Designing a nanobody against a Flavobacteriaceae histidine kinase

The surface this nanobody covers combines a glutamate-rich helix with a neighboring strand and a patch of hydrophobic side chains. It belongs to a signal transduction histidine kinase internal region domain-containing protein from Flavobacteriaceae.

Target sequence: MLEDVHKARNMLTSLSETLRYSLTKSALNSISLEDELEMVENYIEISKIQFENRLHFETHIDPDSLNKQIPPMMIQMLVKNALKHGISNLKQGGSVILSTSIENNQLQIKLTNSGTLQKNVKGTQLGIKNIKNRLKLQYGEAANFKLAEIENHVIATIKIPLV

Starting nanobody: QVQLQESGGGLVQAGGSLRLSCTTSGLTVRHWNPSWFRQAPGEEREFVGAISRRRGSTDYADSVKGRFTISRDNAKNTFYLQMNSLKTEDTAVYYCAANFFSLNPRPGIADYWGQGTQVTVSS

Backbone model:
């Protein structure tokens, strides 16, 4: 019984923080990567209640990337797509790996998930279009979004200029 | 460049206490989740405990619950492991580690690792 109460309290806290983030931060042109990743962690915490041991989530975060500014909600949309259109289609579940790095004066954000690319799903197509549009709006041609499937993994890569 | 360096290890008699420190560079301690692991001779590295940066919740291996306490000092950029009521079976090399997400402090998986410090508990 105590385990269920602790899980319920953690879920309520994560939901409250996610709602506050959506209401207060989503109107901004940019936020720090750290702030976005904190909300990603809230989303994963909630998602682990649904998926339990079917979801394995890892991060490999470059500490120098944390203070960099990114468009809000972008990484959260990538993670949502990986769970909804990737992991949920796998009976035994799988992994989602989020990595960040700085190379050649660019911020690289990479999300790798188990599964296959679901291009024909309307929600996936809309999410991809939304990400591309936001990157083009804020960075023109200097930012890039790439989506690939390699060896039963889907890899989403965002590259953002740091000047 | 990220570096984690343990200190405070040494020889202590059973029943005694020891405090380990982990100083960091290239990381800001308040942004990362500290954890401690240990490895006895001929054994695999095992989880000792962790503390969450976001909620301050702690998790400890059953073998150390009630005896060991993890804490941090954000101003000094340092993690700590307070070890009380030490037993000979606590003899091991102790490692500090750091992860960005608190949900994955599992044995053998951490973003960054320290070099290790020897703790020897004599009978």
């Amino acid at each position: 019984m105590l385990e269920d109460v602790h899980k319920a309290r953690n879920m309520l806290t994560s939901l409250s923080e996610t709602l506050r983030y959506s209401l207060t931060k989503s109107a901004l042109n940019s936020i720090s990567l750290e702030d976005e990743l904190e909300m990603v962690e809230n989303y994963i915490e909630i998602s682990k209640i649904q998926f339990e041991n079917r979801l394995h989530f890892e991060t490999h975060i470059d500490p120098d990337s944390l203070n960099k500014q990114i468009p809000p909600m972008m990484i959260q949309m990538l993670v949502k797509n990986a769970l909804k259109h990737g992991i949920s289609n796998l009976k035994q579940g799988g992994s989602v790996i989020l990595s960040t790095s700085i190379e050649n004066n660019q911020l690289q954000i990479k999300l790798t998930n188990s599964g296959t690319l679901q291009k024909n799903v309307k929600g996936t197509q809309l999410g991809i279009k939304n990400i591309k549009n936001r990157l083009k709006l804020q960075y023109g041609e200097a930012a890039n979004f790439k989506l690939a499937e390699i060896e039963n993994h889907v890899i989403a890569t965002i590259k953002i200029p740091l000047v | 460049q990220v570096q984690l360096q343990e200190s405070g290890g040494g020889l202590v008699q059973a029943g005694g206490s020891l405090r380990l420190s982990c100083t960091t560079s290239g990381l800001t301690v308040r942004h990362w989740n500290p954890s401690w692991f240990r490895q006895a001779p001929g054994e695999e590295r095992e989880f000792v405990g962790a503390i969450s940066r976001r909620r301050g919740s702690t998790d400890y291996a059953d073998s150390v619950k009630g005896r060991f306490t993890i804490s941090r000092d954000n101003a000094k950029n340092t993690f700590y492991l307070q070890m009380n009521s030490l037993k000979t079976e606590d003899t091991a090399v102790y490692y500090c580690a750091a992860n960005f997400f608190s949900l994955n402090p599992r044995p053998g998986i951490a973003d960054y690792w320290g070099q290790g410090t020897q703790v020897t508990v004599s009978s």

Every structure here is predicted, and the binding outcomes are computed from those structures rather than measured. Numbering is sequential along each chain, with no antibody scheme. All mutations are in the binder, and each variant is built on and compared with the best design so far, the incumbent.

The first variant is W32Y+R54Y. The binder's Trp32, in CDR1, rests against target Ile61, Pro63 and Leu66. Its Arg54, in CDR2, forms salt bridges with target Glu17 and Glu38, touches Glu41 and hydrogen bonds to Asn42. The pair is predicted to make the binder less potent than the incumbent. No reliable pose emerges, so the new contacts are unknown and neither mutation can be singled out.

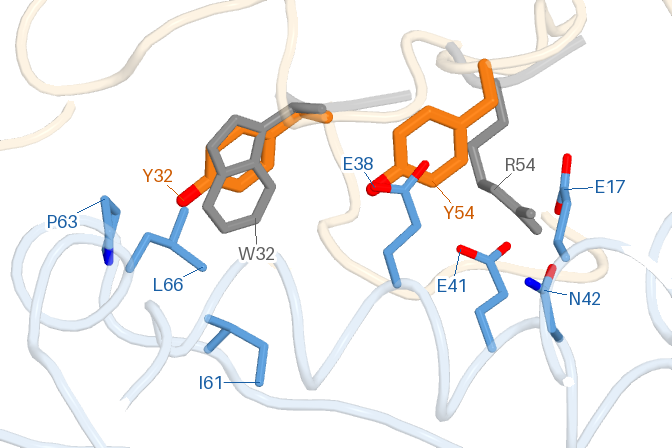
W32Y+R54Y laid onto the earlier pose, with old side chains gray, new ones orange and target residues, including Glu38, Glu41 and Ile61, blue. These views use one predicted model apiece and draw its polar contacts as dashes; the text counts only contacts that most of the models share.

R54D reverses the charge of that same glutamate-binding arginine. Its predicted status is affinity roughly retained, and the incumbent stays. Asp54 finds no lasting partner, and binder Arg55 loses target Ser14 and Glu45. Elsewhere, binder Phe100 reaches target Glu34 and binder Asp111 bonds to the target's Ile61 backbone, which may offset those losses.

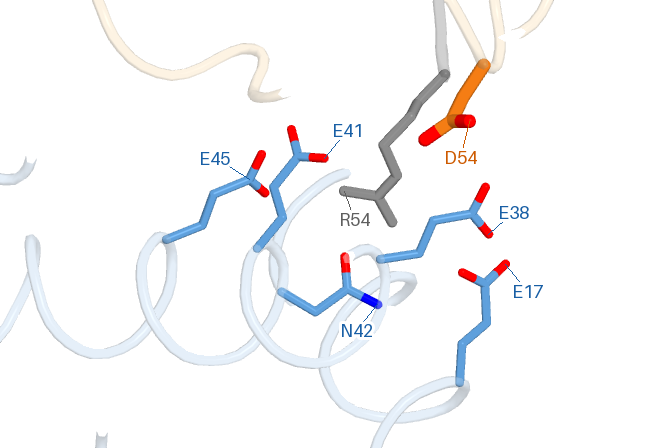
R54D beside target Glu17, Glu38, Glu41, Asn42 and Glu45.

D111Q changes a CDR3 aspartate that only grazes target Thr59 and His60. As far as predicted binding goes, it is beneficial, and the variant becomes the incumbent. Gln111 lies against target His60 and Ile61 and hydrogen bonds to the Ile61 backbone, although binder Val2 and Trp32 lose target Pro63 and Leu66, respectively. A longer, neutral side chain that can donate hydrogen bonds probably suits this strand better.

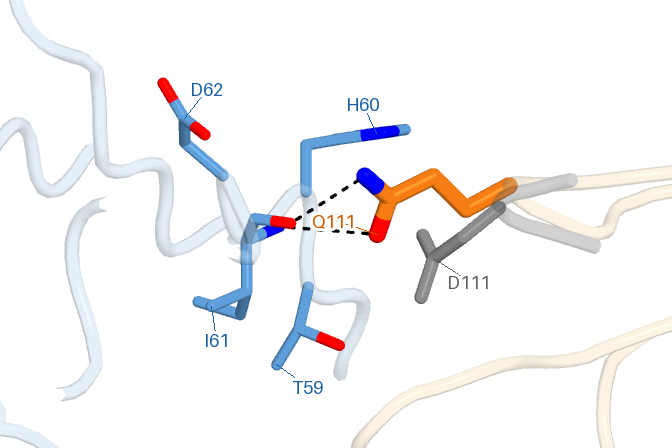
D111Q beside target Thr59, His60, Ile61 and Asp62.

Y112L replaces the next CDR3 residue, a tyrosine that brushes target Ile61 and Pro63. Carrying it, the binder is impaired in modelled binding relative to the incumbent. Leu112 settles on Pro63 and binder Leu103 gains target Glu41 and Lys48, but binder Leu27 and Trp32 lose target Pro63 and Ile61, respectively. The tyrosine may help position CDR1.

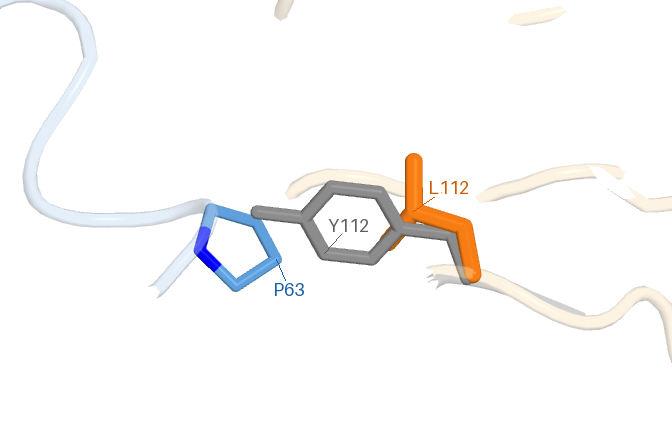
Y112L near target Pro63, with the old binder laid onto the new pose.

N33K+F100V alters CDR1's Asn33, which has no consistent target contact, and CDR3's Phe100, which sits against target Leu37, Ile61 and Leu66. Judged against the incumbent, the pair greatly diminishes predicted binding, and its placement is uncertain. Valine may be too small for the hydrophobic patch, though the added lysine could also be responsible.

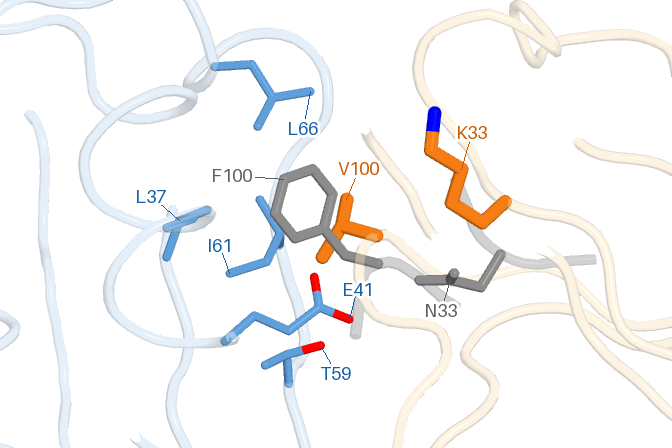
N33K+F100V with target Leu37, Glu41, Ile61 and Leu66.

H31R+S52A changes CDR1's His31, which touches and hydrogen bonds to target Glu34, and CDR2's Ser52, which has no stable partner on the target. The pair is expected to render the binder more potent, and both mutations join the incumbent. Arg31 keeps the packing and forms a salt bridge with Glu34, while Ala52 stays out of contact. The charge pairing is a plausible cause, but neither mutation is tested alone.

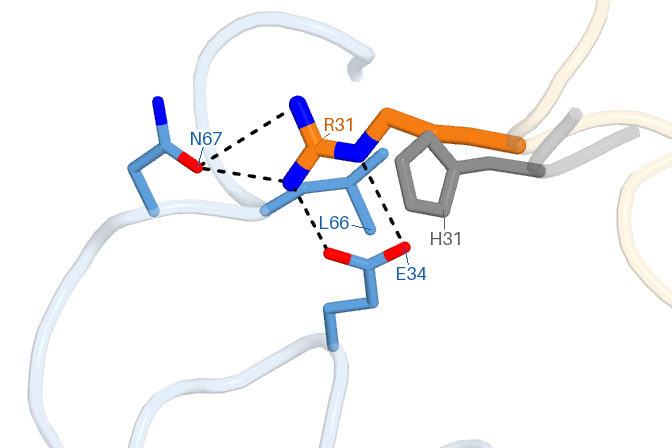
H31R with target Glu34, Leu66 and Asn67.

F100Y adds a hydroxyl to the binder ring that covers target Leu37, Ile61 and Leu66. Its computed status is affinity improved over the incumbent, so it is carried forward. Tyr100 keeps the same partners, and binder Arg54 picks up a salt bridge with target Glu38. The ring presumably preserves the hydrophobic fit, but the contacts show no direct role for the hydroxyl.

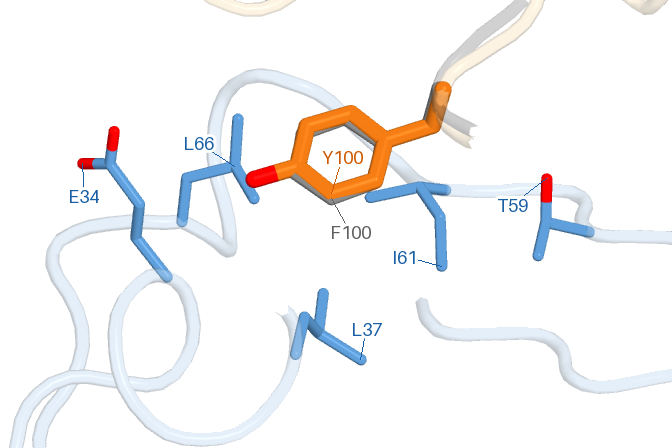
F100Y among target Glu34, Leu37, Ile61 and Leu66.

N33L+L103S replaces binder Asn33, now just brushing target Glu41, and CDR3's Leu103, which leans on target Ile44 and Phe57. For predicted binding, the pair is strongly detrimental. Leu33 holds no target contact. Ser103 trades Ile44 for target Lys48 and hydrogen bonds to the Phe57 backbone, while binder Arg54 loses its bridge to target Glu38. New hydrogen bonds may not repay the lost hydrophobic packing, or Asn33 may matter for loop shape.

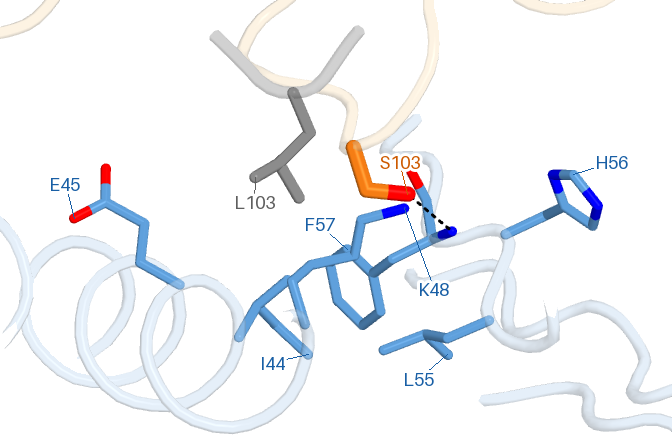
L103S with target Ile44, Lys48 and Phe57.

L27E puts an acid in place of a CDR1 leucine that lightly touches target Pro63. With it, the binder is predicted to be severely impaired relative to the incumbent, and no dependable pose is found. So light a contact hardly explains the drop. Perhaps the leucine supports its own loop in a way a charged group cannot.

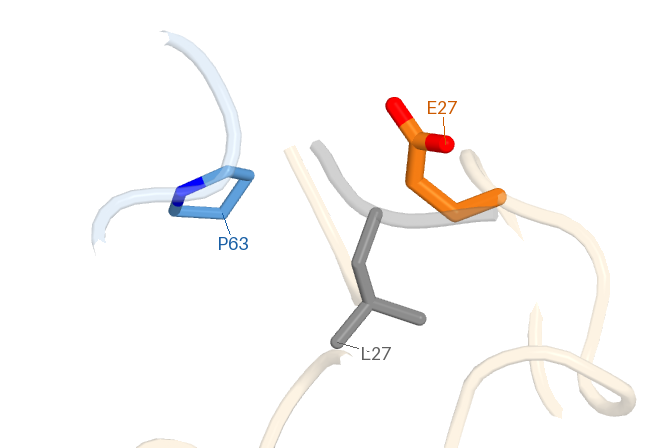
L27E near target Pro63.

R54T shortens the binder arginine that now bridges to target Glu38, Glu41 and Glu45 and hydrogen bonds to Asn42. Judged against the incumbent, it confers diminished binding in the prediction. Thr54 only skims Glu41 and Glu45, and binder Arg53 loses its bridge to Glu38. Lost charge pairing is a likely cost, although the earlier tolerance of R54D suggests that this depends on the rest of the design.

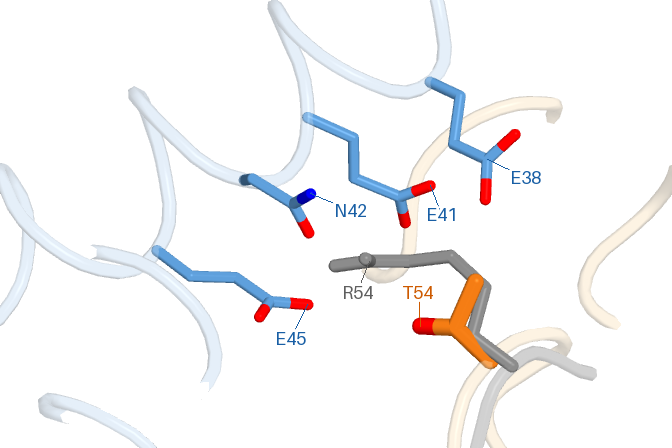
R54T facing target Glu38, Glu41, Asn42 and Glu45.

R55S+Y100M changes CDR2's Arg55, paired with target Glu45, and binder Tyr100, seated on target Leu37, Ile61 and Leu66. Together they are predicted to leave the binder far less potent than the incumbent. The complex cannot be modelled with confidence. Losing a positive charge, exchanging a flat ring for a flexible chain, or both could be the cause.

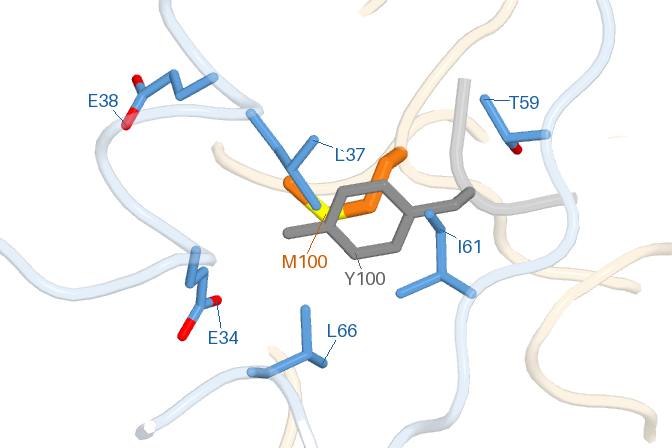
Y100M with target Leu37, Ile61, Leu66 and their neighbors.

R53L swaps out the CDR2 arginine that forms salt bridges with target Glu38 and Glu41. Its predicted status is affinity sharply diminished versus the incumbent, with no trustworthy pose. Leucine cannot pair with either glutamate, so this single mutation suggests that Arg53 anchors the binder on the acidic helix.

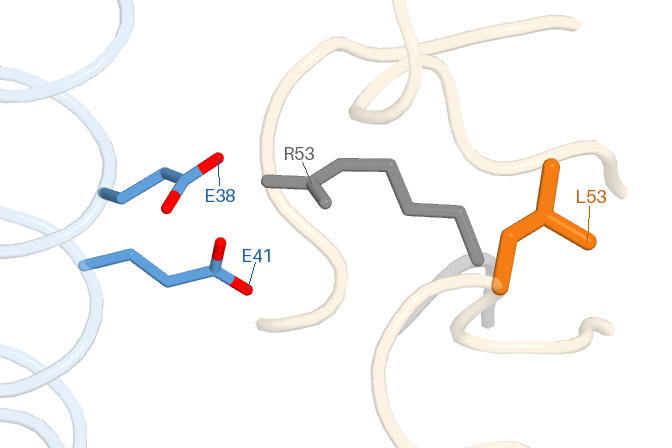
R53L facing target Glu38 and Glu41.

L27F places an aromatic ring where the binder's leucine grazes target Pro63. As far as computed binding goes, it is about neutral, and the incumbent keeps leucine. Phe27 makes fuller contact with the proline to no clear benefit, suggesting that this position accepts a larger hydrophobic side chain without needing one.

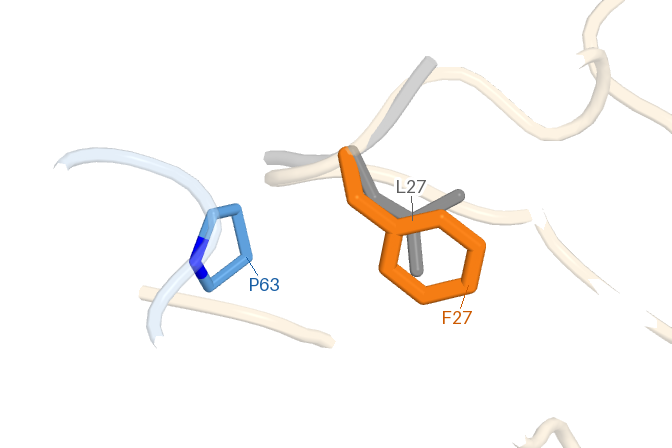
L27F near target Pro63.

L27Y tries tyrosine in place of the same leucine at the edge of target Pro63. Carrying it, the binder is greatly impaired in predicted binding. Tyr27 makes no lasting target contact, even as binder Arg54 and Arg55 gain bridges to target Glu17. Since phenylalanine is tolerated while tyrosine and glutamate are not, the position may disfavor polar groups.

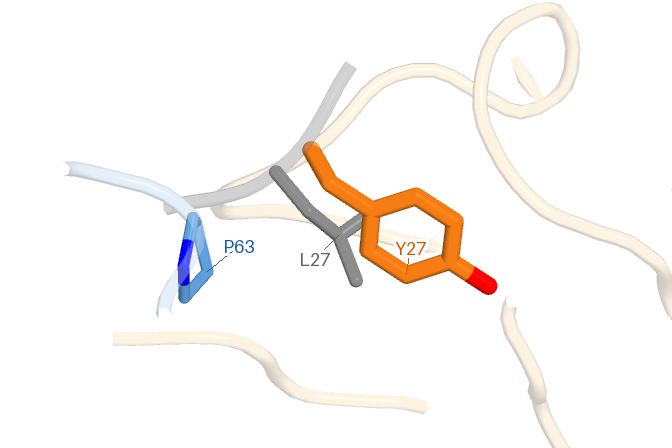
L27Y near target Pro63.

R54S+L103Y alters binder Arg54, the partner of target Glu38, Glu41, Asn42 and Glu45, and binder Leu103, which meets target Ile44 and Phe57. Set against the incumbent, the pair gives weaker modelled binding. Ser54 falls out of contact, and binder Arg53 loses Glu38. Tyr103 touches target Lys48 and Phe57 and bonds to the target's Leu55 backbone, but leaves Ile44. As with R54T, lost salt bridges could account for the result, so the tyrosine's own effect is unclear.

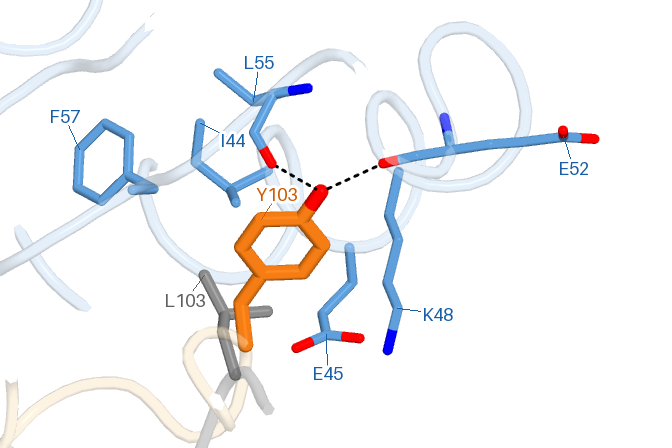
L103Y with target Ile44, Lys48, Leu55 and Phe57.

Q111D restores the starting aspartate where the binder's glutamine lies on target His60 and Ile61 and bonds to the Ile61 backbone. It is predicted to render the binder far less potent than the incumbent. Asp111 once again only brushes target Thr59 and His60. This supports the idea that glutamine's reach and hydrogen bond matter along the strand.

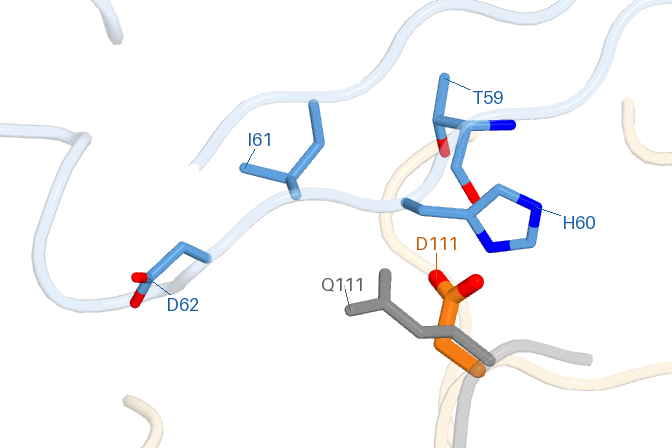
Q111D beside target Thr59, His60, Ile61 and Asp62.

W32M+Q111L replaces binder Trp32, resting on target Ile61 and Pro63, along with that strand-binding glutamine. The pair's computed status is affinity much diminished versus the incumbent, and no convincing pose appears. Leucine's side chain cannot hydrogen bond, and methionine lacks tryptophan's broad face, so either could contribute.

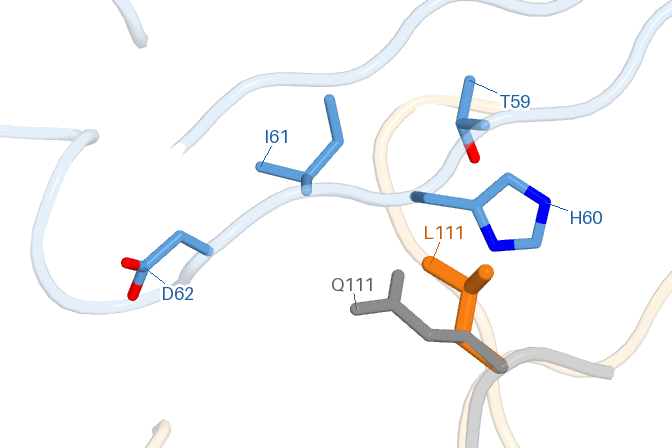
Q111L laid onto the earlier pose, beside target Thr59, His60, Ile61 and Asp62.

Y100S exchanges the binder ring over target Leu37, Ile61 and Leu66 for serine. For predicted binding, it is highly detrimental, and the binder cannot be placed reliably. Serine has a hydroxyl but presumably leaves the hydrophobic patch uncovered. A need for a ring would also fit the paired variants with valine and methionine here.

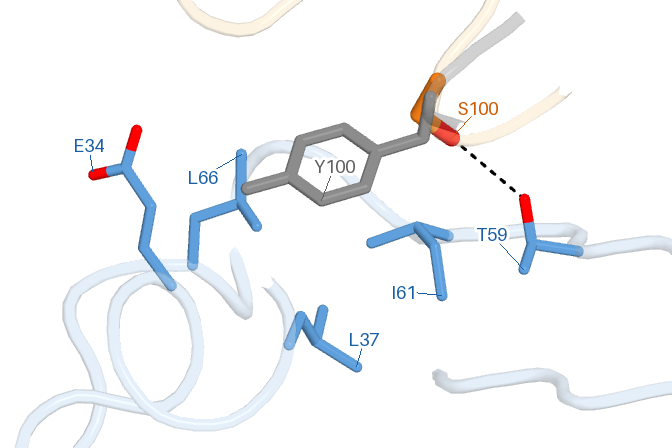
Y100S among target Glu34, Leu37, Ile61 and Leu66.

The best design overall carries H31R+S52A+F100Y+D111Q. It is predicted to bind far better than the starting nanobody, and its interface is modelled with confidence.

Final sequence: QVQLQESGGGLVQAGGSLRLSCTTSGLTVRRWNPSWFRQAPGEEREFVGAIARRRGSTDYADSVKGRFTISRDNAKNTFYLQMNSLKTEDTAVYYCAANYFSLNPRPGIAQYWGQGTQVTVSS

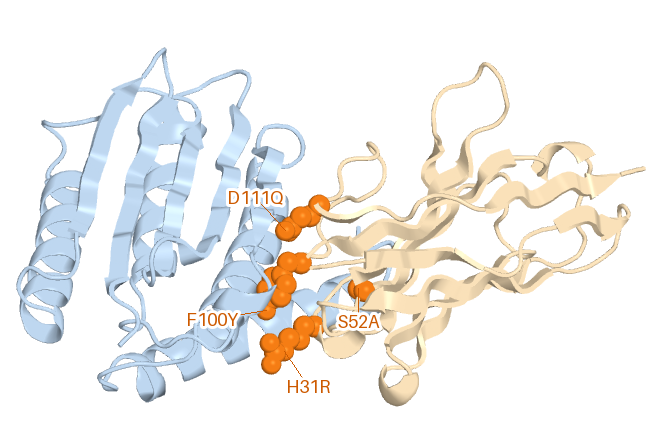
The whole final complex, with the target pale blue, the binder pale orange and the side chains that differ from the start as orange spheres.

Along the target's acidic helix, the predictions favor positive charge. Binder Arg31 pairs with target Glu34, while binder Arg53, Arg54 and Arg55 share target Glu38, Glu41 and Glu45. The evidence is strongest for Arg53. The value of Arg54 depends on context, and positions 31 and 55 are only changed alongside others.

Over the hydrophobic patch and strand, they favor an aromatic ring at binder position 100, preferably tyrosine, and glutamine at 111 to reach the target's Ile61 backbone. Binder Trp32, Phe101 and Leu103 supply further hydrophobic packing, though none is tested alone. At the binder's rim, position 27 suits leucine or phenylalanine, and 112 does better with tyrosine than leucine.

The predictions argue against removing the charge at binder position 53 or the ring at 100, placing a polar group at 27, or returning to aspartate at 111. They also suggest caution with binder Asn33, since both paired variants that change it fare much worse.